Nanobody substitutions against a Flavobacterium RelE/ParE family toxin

The binder covers a mostly helical surface of its target, a type II toxin-antitoxin system RelE/ParE family toxin from Flavobacterium. Nonpolar side chains from the helices and neighbouring strands form a hydrophobic patch, with polar and charged residues around it. The binder is a 117-residue nanobody whose three binding loops are CDR1, CDR2 and CDR3.

Target sequence: MIRKVIISSKAQNSLVEIAGYIENKFSVNARIIFMKKFRDSVLIASENPKIFPLSLNDKKLHKCVVTKQTSFLYKFNPTKLEIISIFDTRQNPNKIKKDIK

Starting nanobody: QVQLVESGGGLVQPGGSLRLSCAASRSIFGFMDTGWYRQAPGKERESVASHTWEGITNYADSVKGRFTISRDNAKNTVYLQMNSLKPEDTAVYYCTTSAEIFGIESWGQGTQVTVSS

Predicted structure:
Amino acid sequence: MIRKVIISSKAQNSLVEIAGYIENKFSVNARIIFMKKFRDSVLIASENPKIFPLSLNDKKLHKCVVTKQTSFLYKFNPTKLEIISIFDTRQNPNKIKKDIK
Amino acid sequence: QVQLVESGGGLVQPGGSLRLSCAASRSIFGFMDTGWYRQAPGKERESVASHTWEGITNYADSVKGRFTISRDNAKNTVYLQMNSLKPEDTAVYYCTTSAEIFGIESWGQGTQVTVSS
């Protein structure tokens, strides 16, 4: 069964920032394509959350690679999948590490 | 949590125009669908117009060609341009945002539109 997806306020803000970056640097269509990939990745994780490995930086969280540049960290239980953070290496990888700490 | 505030309603003569605005308390773009619903006295609430995060617009048959939904990402605002208004358009209009995958849904308090001579 698909788990209910919960997204933190911090992760929501990151997603908006990443989508805005892609739209500004490339196009509206590029943002739409990115958001489709993100949504599909979240659905996969919500159905089968053990398919993606544990994060090397925090073994309590799993990491899903959406694109070469964008990943999200999540945790789960039998009924819920919680997206903790989303980051994109093109923007500021040091900022993402700082926010996780 | 997104808070939505509608404005732009009022009294207008048949054939007139109004532009409704819906201000969001935070960014609603990138992954949120937006829409307008209306409820006339004694009737069920109905969808009027929607704008998916993918950029697809949909309209109720009764308003096609007369109403246009749009959004301004920089202002976090959704609009409903209503032209060629008819008495049948009289209702309370509600702005909505949602992201089904995240279980997020927010509604505004509504704005009254009255079309009468």

Residues are numbered sequentially along each chain, without an antibody numbering scheme. At the start, Ser27 in the binder's CDR1 rests against target Val16, and Phe31 meets target Gln12, Leu15, Val16 and Met35. In CDR2, Trp53 lies against target Met35, Lys36 and Arg39. In CDR3, Ile101 contacts target Arg39, Val42 and Leu43, while Phe102 reaches target Val5 and Ile7 on a strand.

All structures and outcomes here come from computation, and none is measured in an experiment. Each trial makes one substitution in the template, the best design so far, and is compared with it.

1. In CDR2, changing glutamate 54 to glutamine has a negative predicted effect. Glu54 only grazes target Ile32, Lys36 and Arg39, and the variant cannot be placed reliably on the target. Glutamine keeps roughly the same shape but has no charge, which suggests that attraction to the nearby basic residues matters. Glu54 stays.

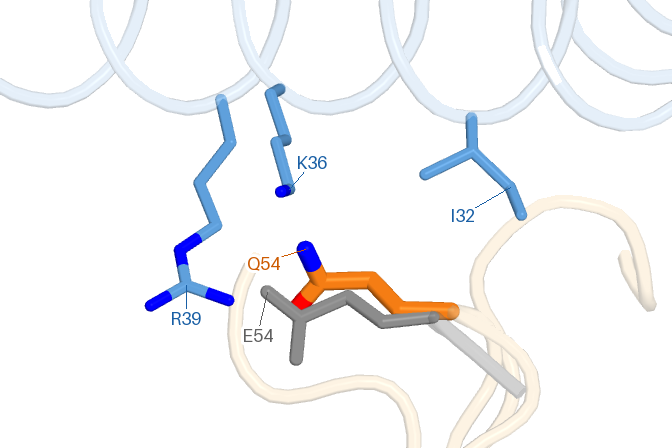
Glutamate 54 to glutamine, overlaid on the template's pose, with the old side chain in gray, the new one in orange and target Ile32, Lys36 and Arg39 in blue. Dashes in these pictures mark polar contacts in a single prediction; only those that persist from model to model count as bonds in the text.

2. The substitution of isoleucine 101 to phenylalanine, in CDR3, is predicted to strengthen binding. Phe101 keeps the contacts with target Arg39, Val42 and Leu43 and adds one with Val5. The larger, flat ring probably covers this largely nonpolar area more fully. The variant becomes the template.

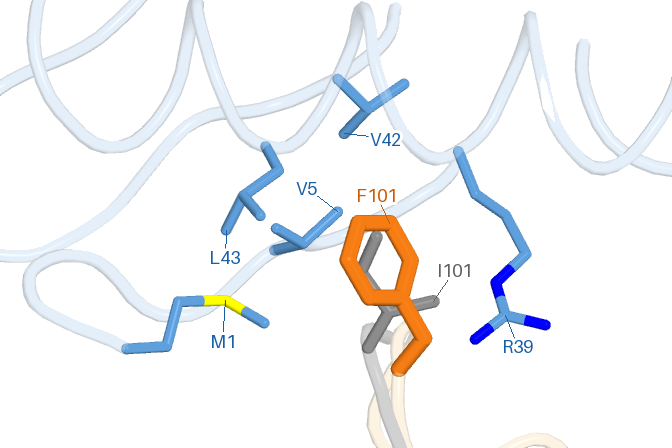
Isoleucine 101 to phenylalanine, with target Met1, Val5, Arg39, Val42 and Leu43.

3. With tryptophan 53 to phenylalanine in CDR2, the modelled interface deteriorates sharply. In the template, Trp53 makes a backbone hydrogen bond with target Arg31 and lies across Ile32, Met35, Lys36 and Arg39. The variant has no dependable placement. A single ring may be too small to span this stretch of helix, and Trp53 is kept.

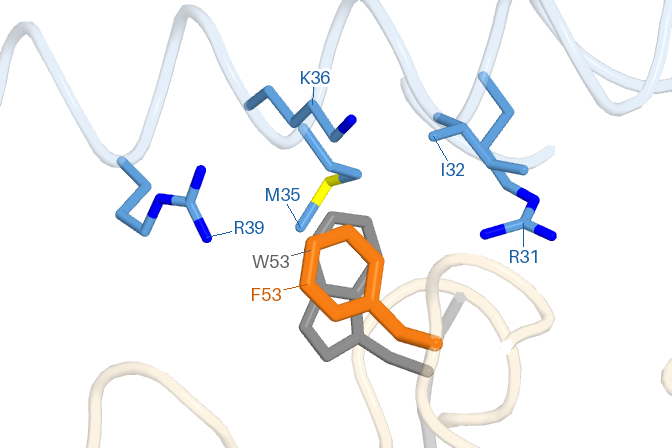
Tryptophan 53 to phenylalanine, beside target Arg31, Ile32, Met35, Lys36 and Arg39.

4. Changing isoleucine 104 to phenylalanine in CDR3 is predicted to weaken binding greatly. Ile104 makes only marginal contact with target Ile7 and Gln12, and the variant's position on the target is uncertain. Light contact apparently does not mean there is room for a rigid ring. The template is unchanged.

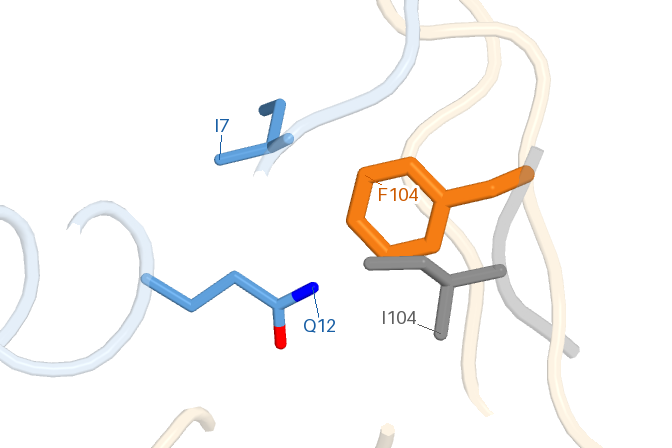
Isoleucine 104 to phenylalanine, near target Ile7 and Gln12.

5. For phenylalanine 101 to valine, the predicted effect is negative. The template's ring touches target Val5, Arg39, Val42 and Leu43, whereas valine yields no trustworthy arrangement of the complex. Valine is hydrophobic too, but is probably too short to bridge these residues. Phe101 remains.

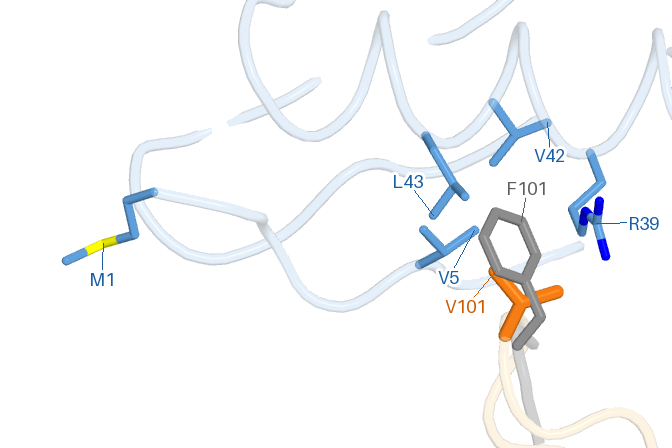
Phenylalanine 101 to valine, with target Val5, Arg39, Val42 and Leu43.

6. The modelled interface deteriorates on changing phenylalanine 101 to tyrosine. This adds just a hydroxyl to the ring that meets target Val5, Arg39, Val42 and Leu43, yet the binder no longer docks convincingly. The cost of burying a polar group among nonpolar side chains is a plausible cause. The substitution is dropped.

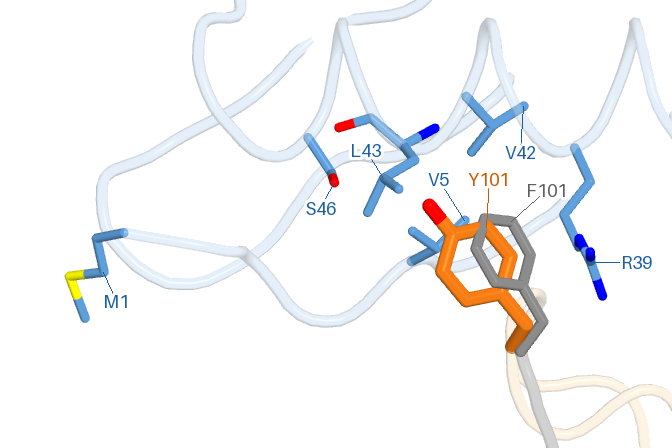
Phenylalanine 101 to tyrosine, with target Val5, Arg39, Val42, Leu43 and Ser46.

7. In CDR1, glycine 30 to isoleucine is predicted to weaken binding. Gly30 brushes target Ala19, Arg31 and Met35, and the variant is too uncertainly placed to assign contacts. A branched side chain may crowd the helices or restrict a loop shape that glycine allows. Gly30 is retained.

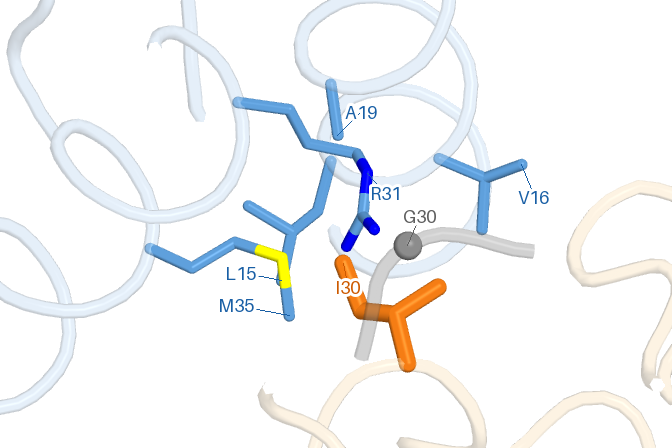
Glycine 30 to isoleucine, among target Leu15, Val16, Ala19, Arg31 and Met35.

8. Changing glutamate 54 to proline has a strongly negative predicted effect. In the current template, Glu54 lightly touches target Ile32 and Lys36; with proline, no reliable complex emerges. Proline removes the charge, as glutamine does, and may also distort the backbone beside binder Trp53. The template stands.

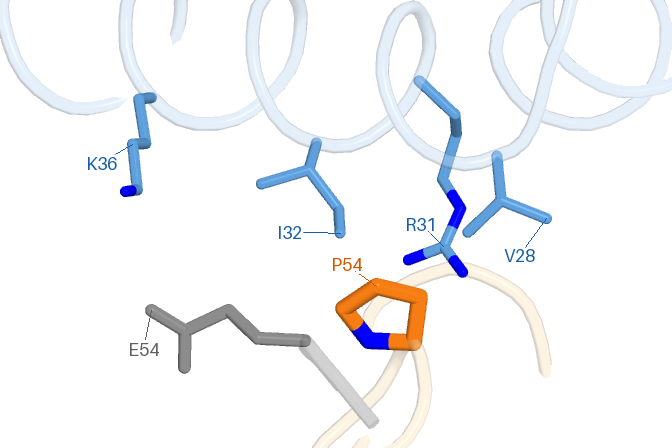
Glutamate 54 to proline, overlaid on the template's pose, with target Val28, Arg31, Ile32 and Lys36.

9. With isoleucine 104 to tyrosine, the modelled interface deteriorates markedly. Ile104 sits at the edge of contact with target Ile7 and Gln12, and the variant lacks a well-defined docking position. Both aromatic replacements fare badly, which points to ring bulk or shape more than to the hydroxyl. Ile104 stays.

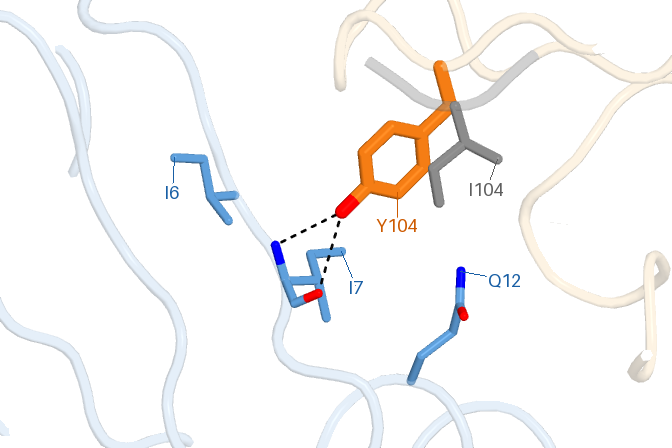
Isoleucine 104 to tyrosine, near target Ile6, Ile7 and Gln12.

10. The substitution of glycine 30 to aspartate is predicted to weaken binding substantially. Gly30 lies close to target Ala19, Arg31 and Met35, but despite the nearby arginine, the acidic variant finds no dependable fit. Taken with the isoleucine result, this suggests a need for glycine's small size or flexibility. The template keeps its glycine.

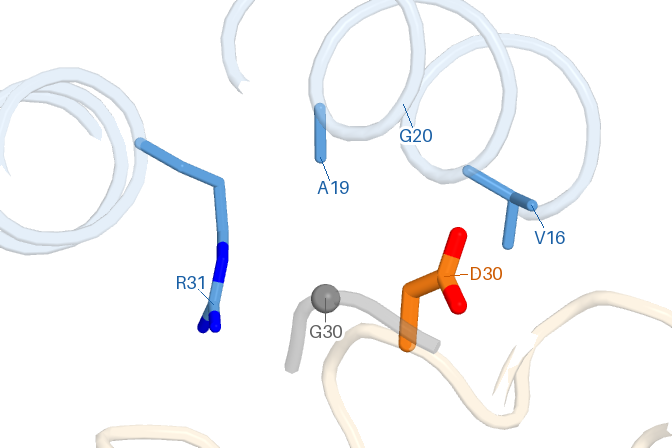
Glycine 30 to aspartate, overlaid on the template's pose, with target Val16, Ala19, Gly20 and Arg31.

11. For glutamate 54 to phenylalanine, the predicted effect is strongly negative. A ring replaces the acid that skims target Ile32 and Lys36, and the binder's placement becomes unreliable. All three replacements here remove a negative charge beside a basic surface, a likely shared cost to which bulk may add. Glu54 is kept.

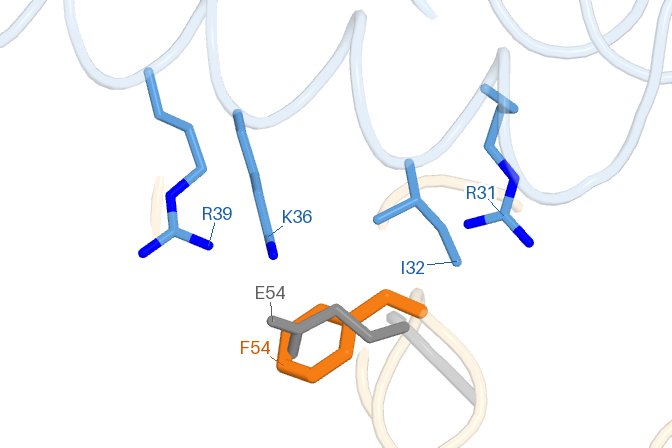
Glutamate 54 to phenylalanine, overlaid on the template's pose, with target Arg31, Ile32, Lys36 and Arg39.

12. On changing phenylalanine 31 to methionine in CDR1, the modelled interface deteriorates. In this template, Phe31 nestles against target Leu15, Val16 and Met35. Met31 retains Leu15 and Met35 but loses Val16, so the flexible chain seems to fill this hydrophobic spot less well. Phe31 remains.

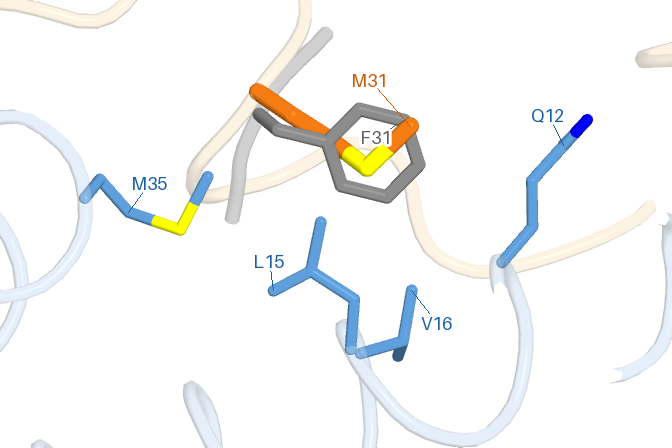
Phenylalanine 31 to methionine, with target Gln12, Leu15, Val16 and Met35.

13. In CDR3, phenylalanine 102 to leucine has a strongly positive predicted effect. Phe102 contacts target Val5, Ile7, Leu15 and Phe38, while Leu102 keeps only Ile7. Next door, binder Phe101 gains target Phe38 and gives up Val5 and Leu43. The contacts alone do not explain the gain, though the smaller residue may let the loop settle with less strain. This variant is the new template.

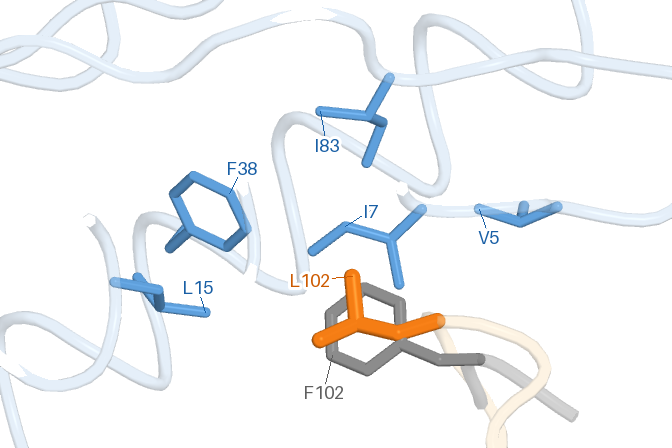
Phenylalanine 102 to leucine, with target Val5, Ile7, Leu15, Phe38 and Ile83.

14. Changing phenylalanine 31 to valine leaves predicted binding about the same. Val31 holds target Leu15, Val16 and Met35 but lacks the Gln12 contact that Phe31 makes in this template. Binder Ser27 loses target Val16, binder Phe29 loses target Ala19 and Gly20, and binder Phe101 gains target Met35. Unlike methionine, valine preserves this position's hydrophobic partners, which may matter more than having a ring. The template keeps Phe31.

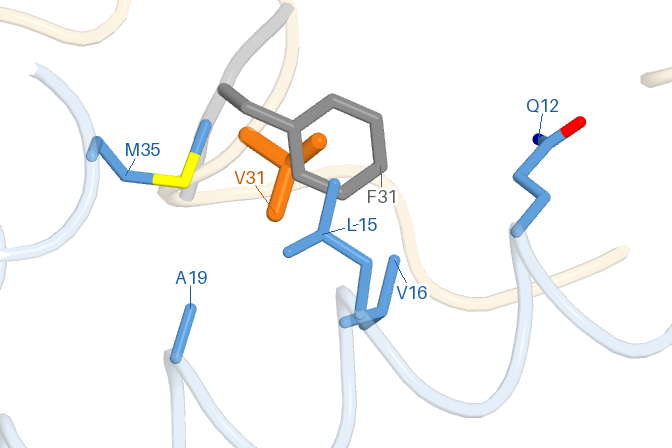
Phenylalanine 31 to valine, with target Gln12, Leu15, Val16, Ala19 and Met35.

15. The substitution of phenylalanine 101 to proline is predicted to weaken binding. Phe101 meets target Phe38, Arg39 and Val42, whereas Pro101 meets Arg39 and Leu43. Binder Leu102 leaves target Ile7 for Phe38 and Val42, and binder Trp53 picks up target Arg39. The loop appears to rearrange into the space the ring vacates, at the expense of leucine's hold on the strand. Phe101 stays.

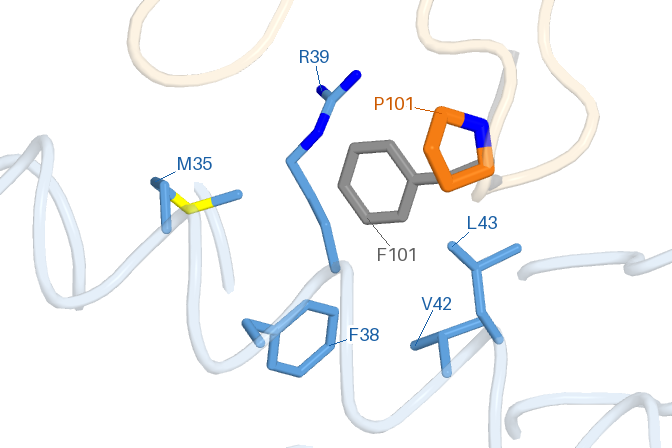
Phenylalanine 101 to proline, with target Met35, Phe38, Arg39, Val42 and Leu43.

16. The predicted effect of tryptophan 53 to tyrosine is negative. Tyr53 preserves the backbone hydrogen bond with target Arg31 and the contact with Met35, but loses Ile32. Binder Phe29 also parts from target Ala19. As with phenylalanine, one ring seems to cover less of the helix than tryptophan's fused pair. Trp53 is retained.

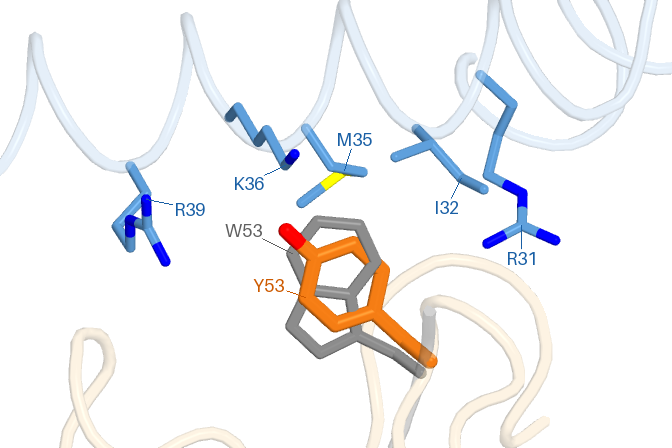
Tryptophan 53 to tyrosine, beside target Arg31, Ile32, Met35, Lys36 and Arg39.

17. With leucine 102 to valine, the modelled interface deteriorates. Both residues touch target Ile7, so the contact changes lie elsewhere: binder Phe31 loses target Gln12, and binder Phe101 trades target Val42 for Met35. Leucine outperforms both a larger and a smaller hydrophobic residue, suggesting that its size and shape help seat the loops. Leu102 remains.

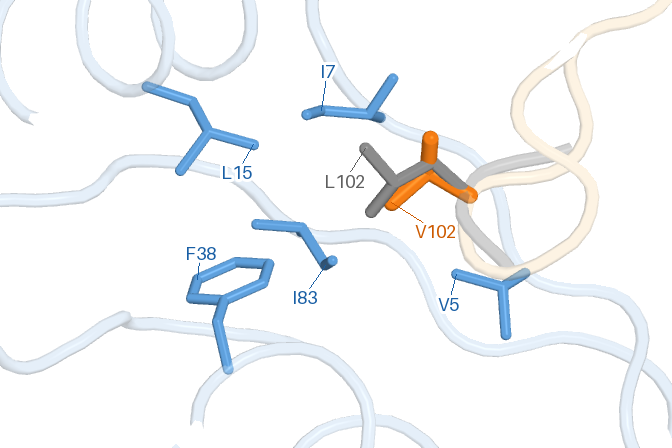
Leucine 102 to valine, with target Val5, Ile7, Leu15, Phe38 and Ile83.

18. On changing glycine 55 to glutamate in CDR2, the modelled interface improves. Gly55 has no consistent contact with the target, whereas Glu55 forms a salt bridge with target Arg31. Binder Glu54 gains its own salt bridge with target Lys36, and binder Phe101 exchanges target Val42 for Met35. The adjacent acids probably help by complementing the basic face of this helix. The substitution is carried forward.

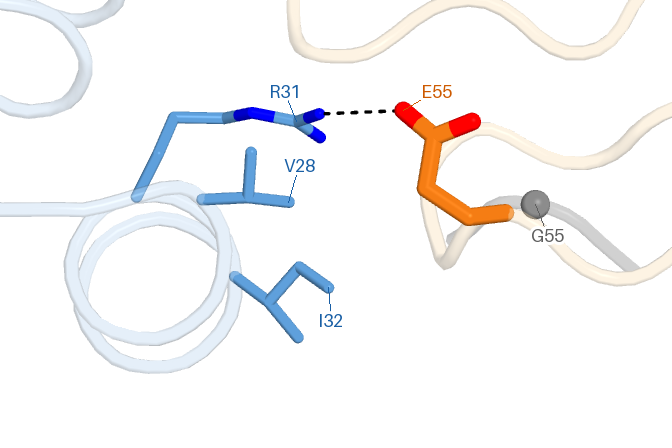
Glycine 55 to glutamate, near target Val28, Arg31 and Ile32.

The best design combines isoleucine 101 to phenylalanine, phenylalanine 102 to leucine and glycine 55 to glutamate. Its interface is modelled with confidence and is predicted to be far better than that of the starting nanobody.

Final nanobody: QVQLVESGGGLVQPGGSLRLSCAASRSIFGFMDTGWYRQAPGKERESVASHTWEEITNYADSVKGRFTISRDNAKNTVYLQMNSLKPEDTAVYYCTTSAEFLGIESWGQGTQVTVSS

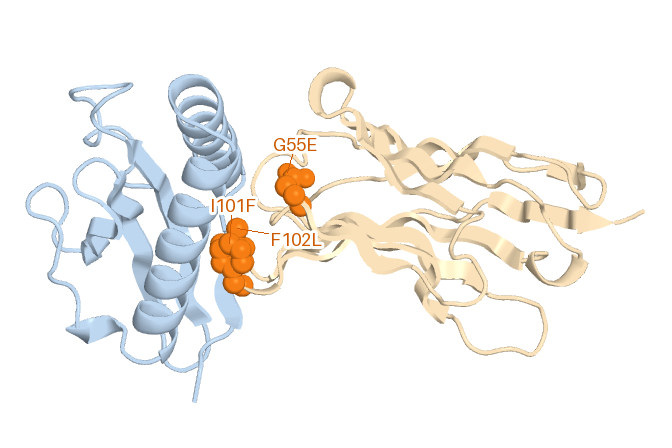
The whole final complex, with the target in pale blue, the binder in pale orange and the side chains that differ from the start as orange spheres.

Against this target, the predictions favor well-fitted hydrophobic side chains around target Met35, with acidic residues facing the basic side chains nearby. In CDR1, binder position 31 suits a nonpolar residue that reaches target Leu15, Val16 and Met35, with phenylalanine and valine about equal. Glycine is preferred at 30, where the final model has a backbone hydrogen bond to target Arg31. Binder Arg26 hydrogen-bonds to target Ser9 and Asn13, and binder Ser27 and Phe29 add packing, though no trial varies these three.

In CDR2, the predictions favor the broad ring system of Trp53 against target Ile32, Met35 and Lys36, followed by glutamates at 54 and 55 that pair with target Lys36 and Arg31. In CDR3, they favor phenylalanine at 101 against target Met35, Phe38 and Arg39, with the aliphatic Leu102 and Ile104 against target Ile7.

The binder changes they disfavor are isoleucine or aspartate at 30, methionine at 31, smaller rings at 53, loss of the acid at 54, smaller or hydroxyl-bearing residues at 101, phenylalanine or valine at 102, and aromatic rings at 104.